# Nanobody recognition of a cupin domain-containing protein

Target, a cupin domain-containing protein: MSDENTGSTGEVQLDNGVFRVTKWTIEPDGVIPMHKHEYEYVVVPMVTDTMVVQNSDGTQINAELEAGVSYTRAAGAEHEVSNPGGSAAVVFVEIERL

Starting nanobody, numbered sequentially like the target: EVQLVESGGGLVQPGGSLRLSCAASGYTISTLTMGWYRQAPGKGREFVAAIGSRGRTNYADSVKGRFTISRDNSKNTVYLQMNSLRAEDTAVYYCAAHDWRDDKNVYWGQGTQVTVSS

Structure prediction before any mutation:
């Protein structure tokens, strides 16, 4: 998902009907606006940095990414992800299991 | 099992200060995002502040410049320093711990009352 004034870019690298792989870049002060994940997915951080996750239930989490240290998320997550006050872009790859 | 116990709440006049503490047991908080939330009577729970495992902080706009979240991993404790308190800060304040790598692990304290009244 990309919006010209969000400061984030999603590049679909692969979609073969089983997996969809998207590389996300969130520039300093950028945001991936509120969205809901229909599928479970793996996150592969490409950098060691912090991103802020604002969940639809009102919780807010500082995700302390470590480059190359992957984790999973269940389907149904609904959140906004941002890089407020960052000095560099936050970059990660999402792998959805369709 | 993780248990979170808040303390430090009370009655304070506008412009005053309070320091909340959240002591964790049953798990080491060093890898967790710790946060403070509040719920005023008749309102939904609202985010106040969060601090990541590497110490980066975030605040709700309504409290920026007045509240400071901090953590002391050696004491397994997180704090909220609240300055320049206002009537609208009156709420039950909850500590929360979240393992951001597993969105099913959110732990909540039982809350401590903060009342700002003249």
């Amino acid at each position: 998902m990309s919006d010209e004034n969000t400061g984030s870019t999603g590049e679909v690298q692969l979609d073969n009907g089983v997996f969809r792989v998207t590389k996300w870049t969130i520039e300093p002060d950028g945001v991936i606006p509120m969205h809901k994940h229909e599928y479970e997915y793996v996150v592969v951080p490409m950098v060691t940095d912090t991103m802020v996750v604002q969940n639809s239930d009102g919780t807010q989490i500082n995700a302390e990414l470590e480059a190359g240290v992957s984790y999973t998320r269940a389907a149904g997550a609904e959140h906004e992800v941002s890089n407020p006050g960052g000095s560099a872009a936050v970059v990660f790859v999402e792998i959805e299991r369709l | 099992e993780v248990q979170l116990v808040e303390s430090g709440g009370g009655l304070v006049q506008p412009g005053g200060s309070l320091r909340l503490s959240c002591a964790a047991s049953g798990y080491t908080i060093s890898t967790l995002t710790m946060g403070w939330y509040r719920q005023a009577p008749g309102k939904g729970r609202e985010f106040v502040a969060a601090i990541g495992s590497r110490g980066r902080t975030n605040y709700a706009d309504s409290v920026k410049g007045r509240f400071t979240i901090s953590r002391d991993n050696s004491k397994n404790t997180v704090y909220l320093q609240m300055n320049s308190l206002r009537a609208e800060d009156t709420a039950v304040y909850y500590c929360a711990a979240h393992d951001w790598r597993d969105d099913k692990n959110v732990y909540w304290g039982q809350g401590t009352q903060v009342t700002v009244s003249s």

All structures and binding effects described here were computed, not measured, and should be read as predictions.

## Trial 1: R56W

R56W weakened predicted binding, and the starting nanobody remained the parent sequence. In CDR2, R56 had formed a salt bridge with target D49 and hydrogen-bonded to the backbone of target T50 and P84. The tryptophan variant could not be placed reliably, suggesting that a bulky ring suited this polar site poorly.

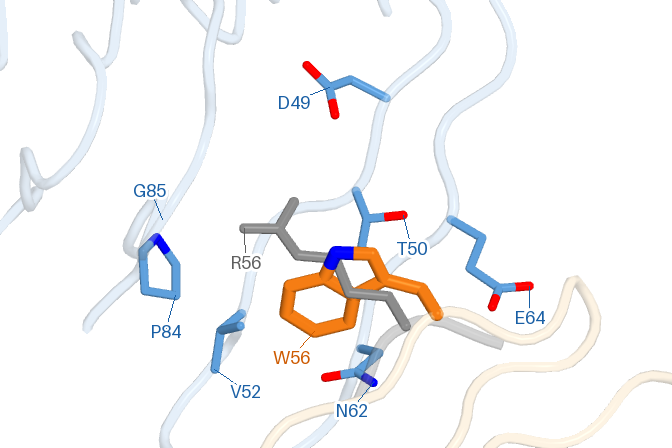
R56W near target D49, T50 and P84, with the old side chain gray, the new one orange and target residues blue. These views use one predicted model apiece and draw its polar contacts as dashes; the text follows the consensus of the predictions, so the two can differ.

## Trial 2: T33M

T33M was expected to reduce affinity and was not kept. The small, polar T33 of CDR1 had rested against target I61 and hydrogen-bonded to the backbone of target N62. Methionine is longer and lacks the hydroxyl, which may explain why no dependable complex emerged.

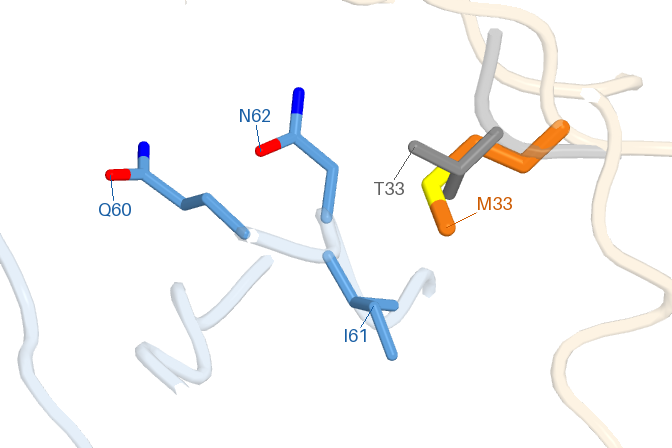
T33M beside target Q60, I61 and N62.

## Trial 3: T33R

The T33R variant was expected to be a weaker binder and was dropped. Arginine can donate hydrogen bonds, but it was probably too long to reproduce threonine's close fit against target I61 and N62. Its binding mode remained uncertain.

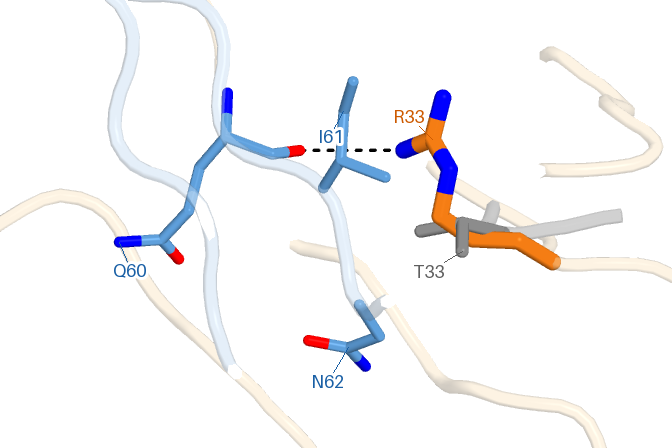
T33R beside target Q60, I61 and N62.

## Trial 4: S53D

With S53D, predicted binding was stronger, and this variant became the parent sequence. S53 in CDR2 had only grazed target E64, whereas aspartate lay against it. Nanobody R54 gained a hydrogen bond to the E64 backbone, and the backbones of G55 and R56 also bonded to E64. Since like charges repel, the benefit more plausibly came from shaping the loop than from direct attraction.

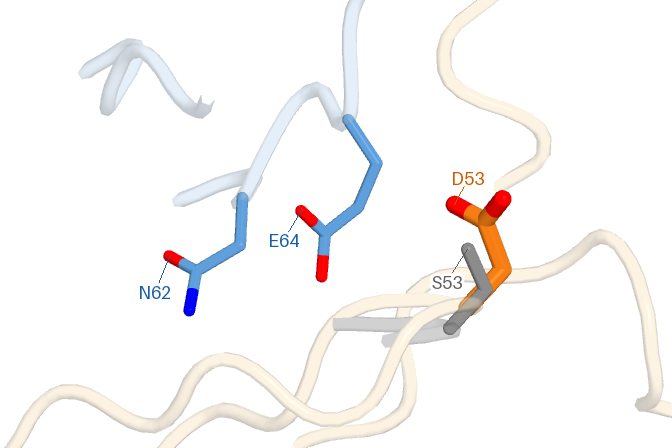
S53D near target N62 and E64.

## Trial 5: D103E

D103E left predicted binding essentially unchanged and was not adopted. Both acids at this CDR3 position leaned on target R73. The longer glutamate also hydrogen-bonded to the backbone of target A74, without evident benefit.

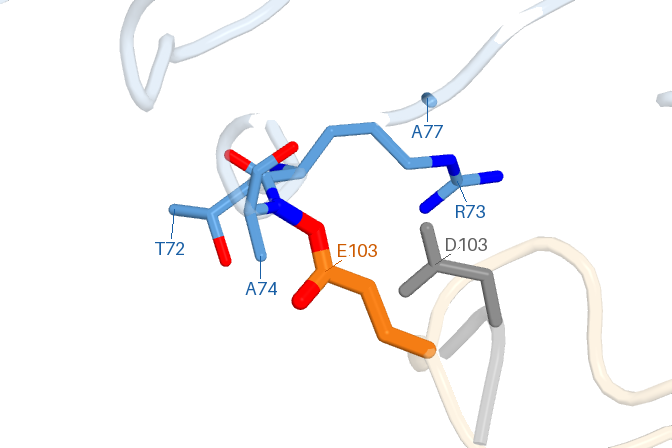
D103E near target R73 and A74.

## Trial 6: T33L

Predicted binding was much weaker with T33L, so threonine stayed. Leucine might seem a natural partner for target I61, but it adds bulk and cannot make threonine's side-chain hydrogen bond to the target N62 backbone. As with methionine and arginine, the complex was unresolved, consistent with limited room here.

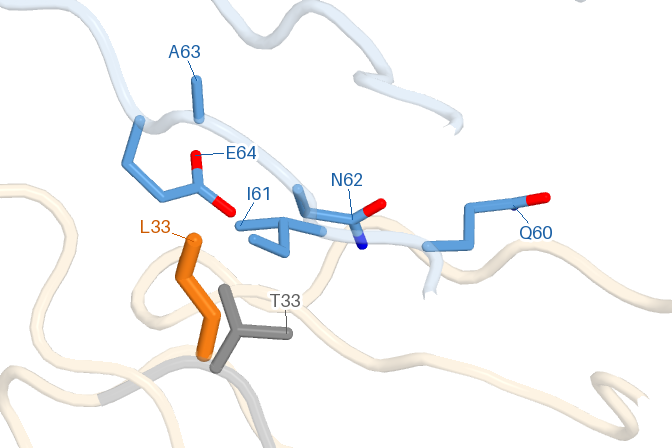
T33L beside the target stretch from Q60 to E64.

## Trial 7: R101S

R101S was expected to reduce affinity sharply and was discarded. R101 in CDR3 had lain against the ring of target Y71, and the serine variant had no credible placement. Serine was probably too short to cover the ring, and it also removed a positive charge from beside an acidic surface.

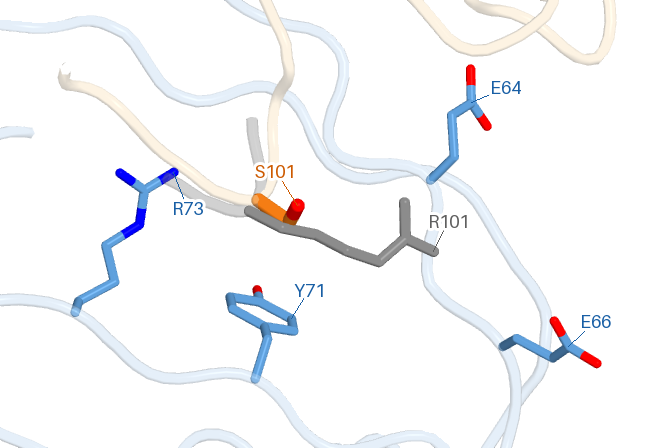
R101S near target E64, E66 and Y71.

## Trial 8: W100V

The W100V variant was expected to be a far weaker binder and was set aside. The indole of W100 in CDR3 had spanned target I61, A63, E64, L65 and Y71, a largely hydrophobic patch. With valine, no convincing complex formed, presumably because a small side chain could not cover that area.

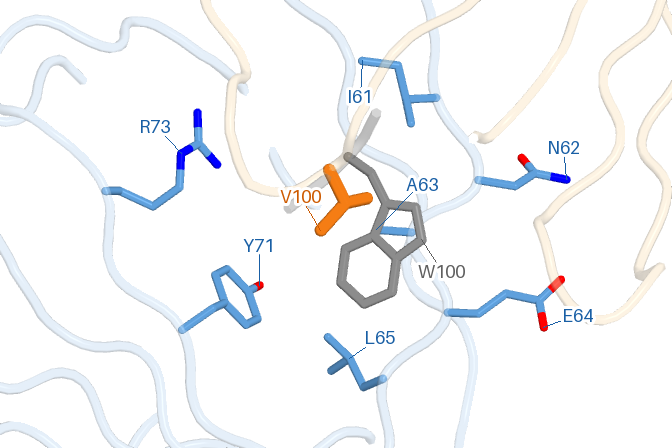
W100V near target I61, A63, L65 and Y71.

## Trial 9: G55S

Predicted binding was about the same with G55S, and glycine was retained. Both residues at this CDR2 position hydrogen-bonded to target E64 through their backbone, so the added side chain apparently mattered little.

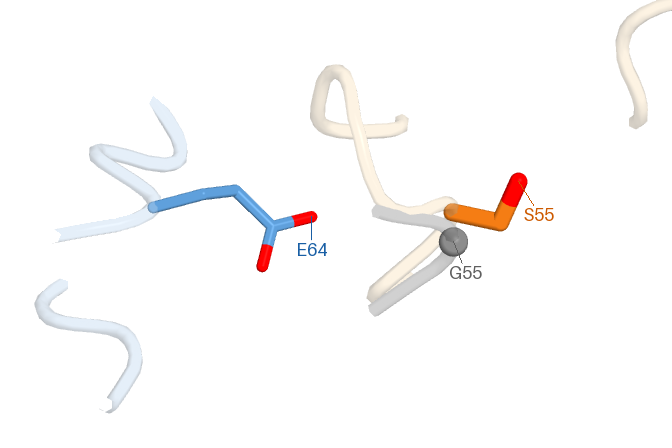
G55S beside target E64.

## Trial 10: D53F

D53F gave weaker predicted binding, leaving the parent sequence in place. Phenylalanine still lay against target E64 and bonded to it through its backbone, while nanobody R56 regained its links to target D49 and T50. However, the backbones of nanobody G55 and R56 released E64, and W100 lost touch with target I61. The ring seemed to disturb the loop arrangement that aspartate had supported.

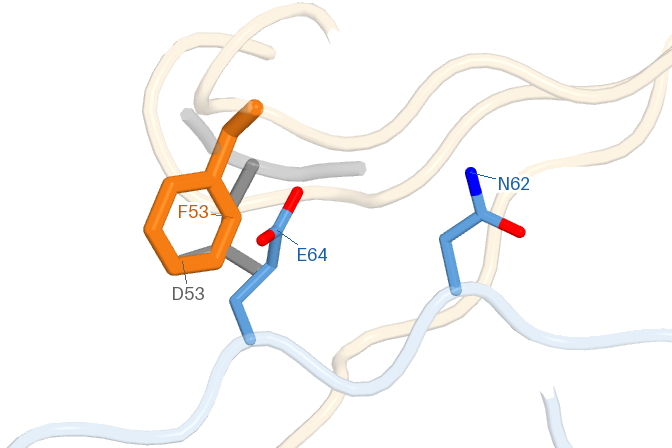
D53F near target N62 and E64.

## Trial 11: R56S

R56S was expected to enhance affinity and was carried forward. In the parent sequence, R56 reached the backbone of target P84 but no longer paired with D49. Serine gave up the P84 bond, kept the contact with target T50 and the backbone bonds to N62 and E64, and added side-chain hydrogen bonds to both. A short hydroxyl side chain apparently served this site better than a long cation or a bulky ring.

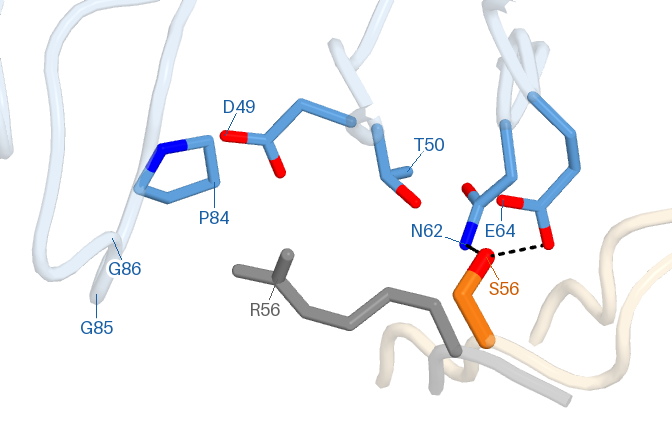
R56S near target T50, N62, E64 and P84.

## Trial 12: G52Q

G52Q made predicted binding much weaker and was not retained. G52 in CDR2 had only brushed target N62 and E64, yet the glutamine variant could not be positioned with any certainty. Glycine may have provided the clearance or backbone flexibility that let the loop approach.

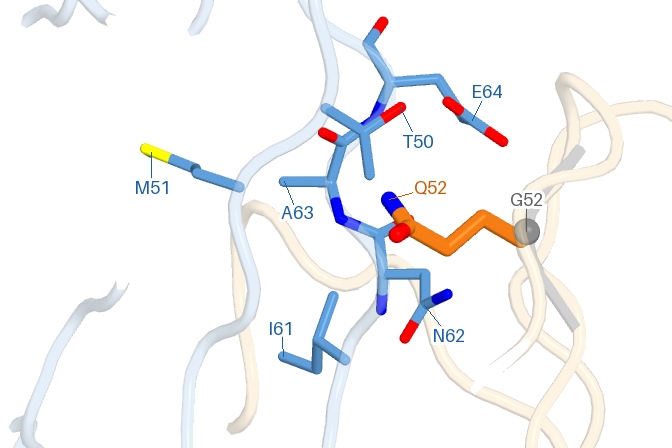
G52Q, with the variant overlaid on the parent's pose, near target N62 and E64.

## Trial 13: T33N + D53S + S56R + D103P

T33N + D53S + S56R + D103P was expected to yield a far weaker binder, and the parent sequence stood. N33 preserved threonine's contacts with target I61 and N62, while P103 lost a faint contact with target R73. In CDR2, S53 made a backbone bond to target E64 but no longer lay against it. R56 reached target P84 in place of serine's bonds to N62 and E64, and nanobody G55 also released E64. Undoing the earlier CDR2 gains probably contributed, although no single change was isolated.

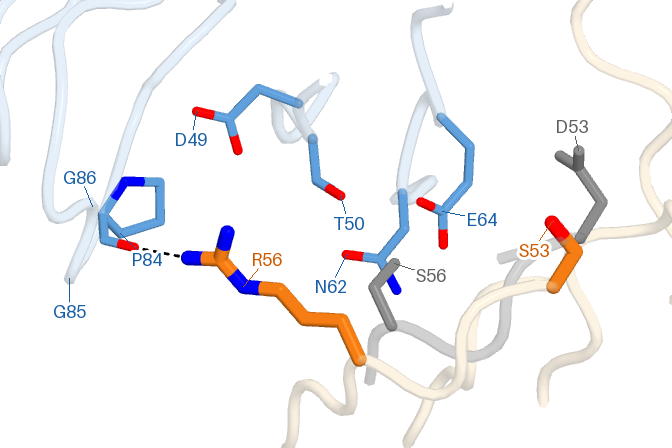
S56R and D53S near target T50, N62, E64 and P84.

## Trial 14: T33D + R54N + T57R + R101M

Predicted binding was far weaker with T33D + R54N + T57R + R101M, and none was kept. The changes removed the arginine at CDR2 position 54, which had formed a salt bridge with target E64, and the one covering target Y71. They also put a charge beside target I61 and enlarged T57, which had skimmed target N62. With no trustworthy complex, the loss could not be assigned among them.

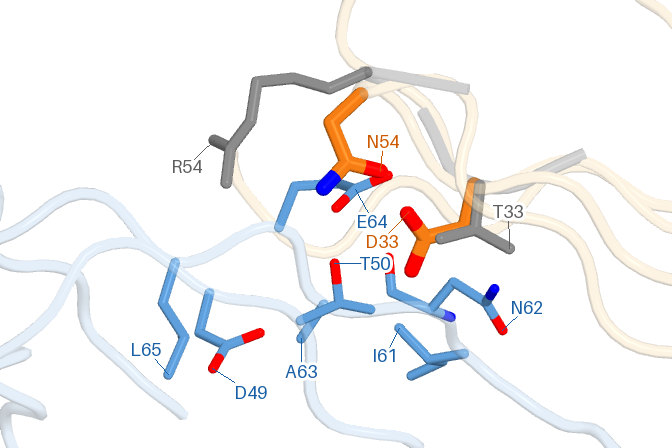
R54N and T33D, with the variant overlaid on the parent's pose, near target I61, N62, E64 and L65.

## Trial 15: T33N + A50T + N58S + K104Y

T33N + A50T + N58S + K104Y strengthened predicted binding and became the parent sequence. N33 again kept the contacts with target I61 and N62. In CDR2, A50 had scarcely reached the target, whereas threonine hydrogen-bonded to the Q60 backbone and rested against N62. The hydrogen bond from nanobody position 58 moved from target Q60 to N62.

In CDR3, K104 had made no lasting contact, and tyrosine only grazed target R73. Nanobody R101 gained a bond to the target E64 backbone, while S56 lost contact with target T50. A closer polar fit along the target strand was a plausible cause, but the credit belonged to the set as a whole.

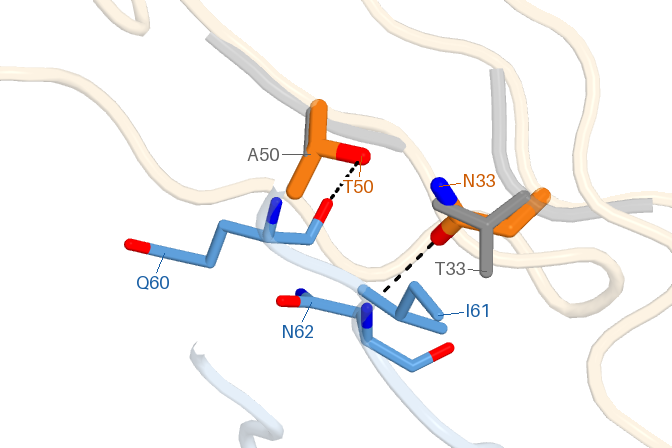
T33N and A50T beside target Q60, I61 and N62.

## Trial 16: Y104R

Y104R had no appreciable effect on expected affinity, so tyrosine stayed. Its glancing contact with target R73 disappeared and arginine found no stable partner, suggesting that this CDR3 position contributed little.

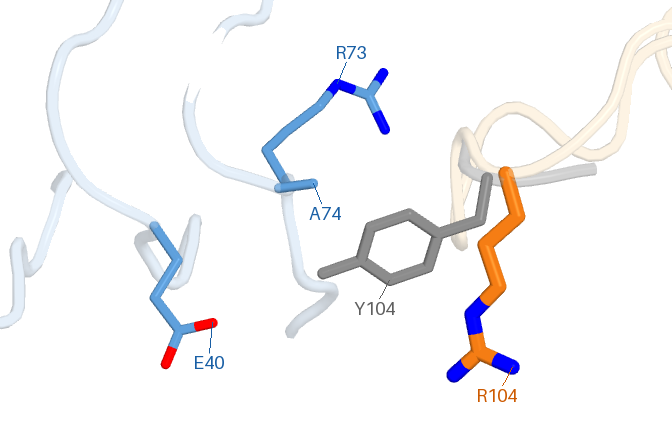
Y104R near target E40, R73 and A74.

## What the predictions favored

The best design came from trial 15 and was expected to be a much stronger binder than the starting nanobody. It carried T33N + A50T + S53D + R56S + N58S + K104Y.

Final sequence: EVQLVESGGGLVQPGGSLRLSCAASGYTISTLNMGWYRQAPGKGREFVATIGDRGSTSYADSVKGRFTISRDNSKNTVYLQMNSLRAEDTAVYYCAAHDWRDDYNVYWGQGTQVTVSS

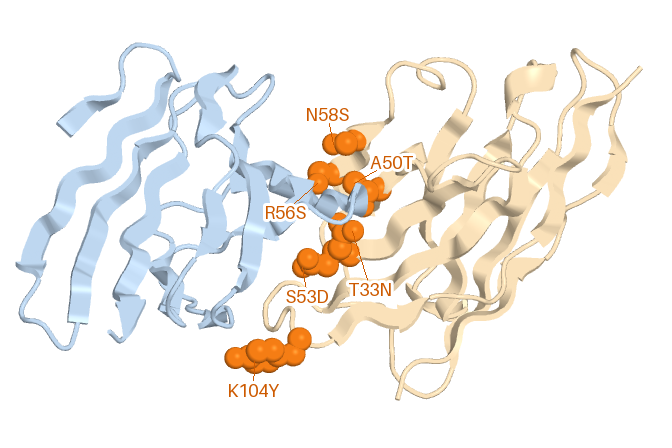
The final complex, with the target pale blue, the nanobody pale orange and side chains that differ from the start as orange spheres.

The predictions favored a binder that followed the target strand from T59 to L65 and covered nearby Y71. In CDR3, this called for a large aromatic at 100 over the hydrophobic patch and a long side chain, here arginine, at 101 against target Y71. Nanobody Y37, F47, H98 and W108 lined target T59 to I61, although they were never varied.

Around target N62 and E64, the models preferred compact residues and close hydrogen bonding: threonine or asparagine at nanobody position 33, glycine at 52, aspartate at 53 and serine at 56. Nanobody R54 supplied a salt bridge to E64, and T50 and S58 added polar contacts, but none was tested alone. Positions 55, 103 and 104 tolerated the single changes tried. The changes to avoid, on these predictions, were added bulk at 33 or 52, aromatic rings at 53 or 56, and small side chains at 100 or 101.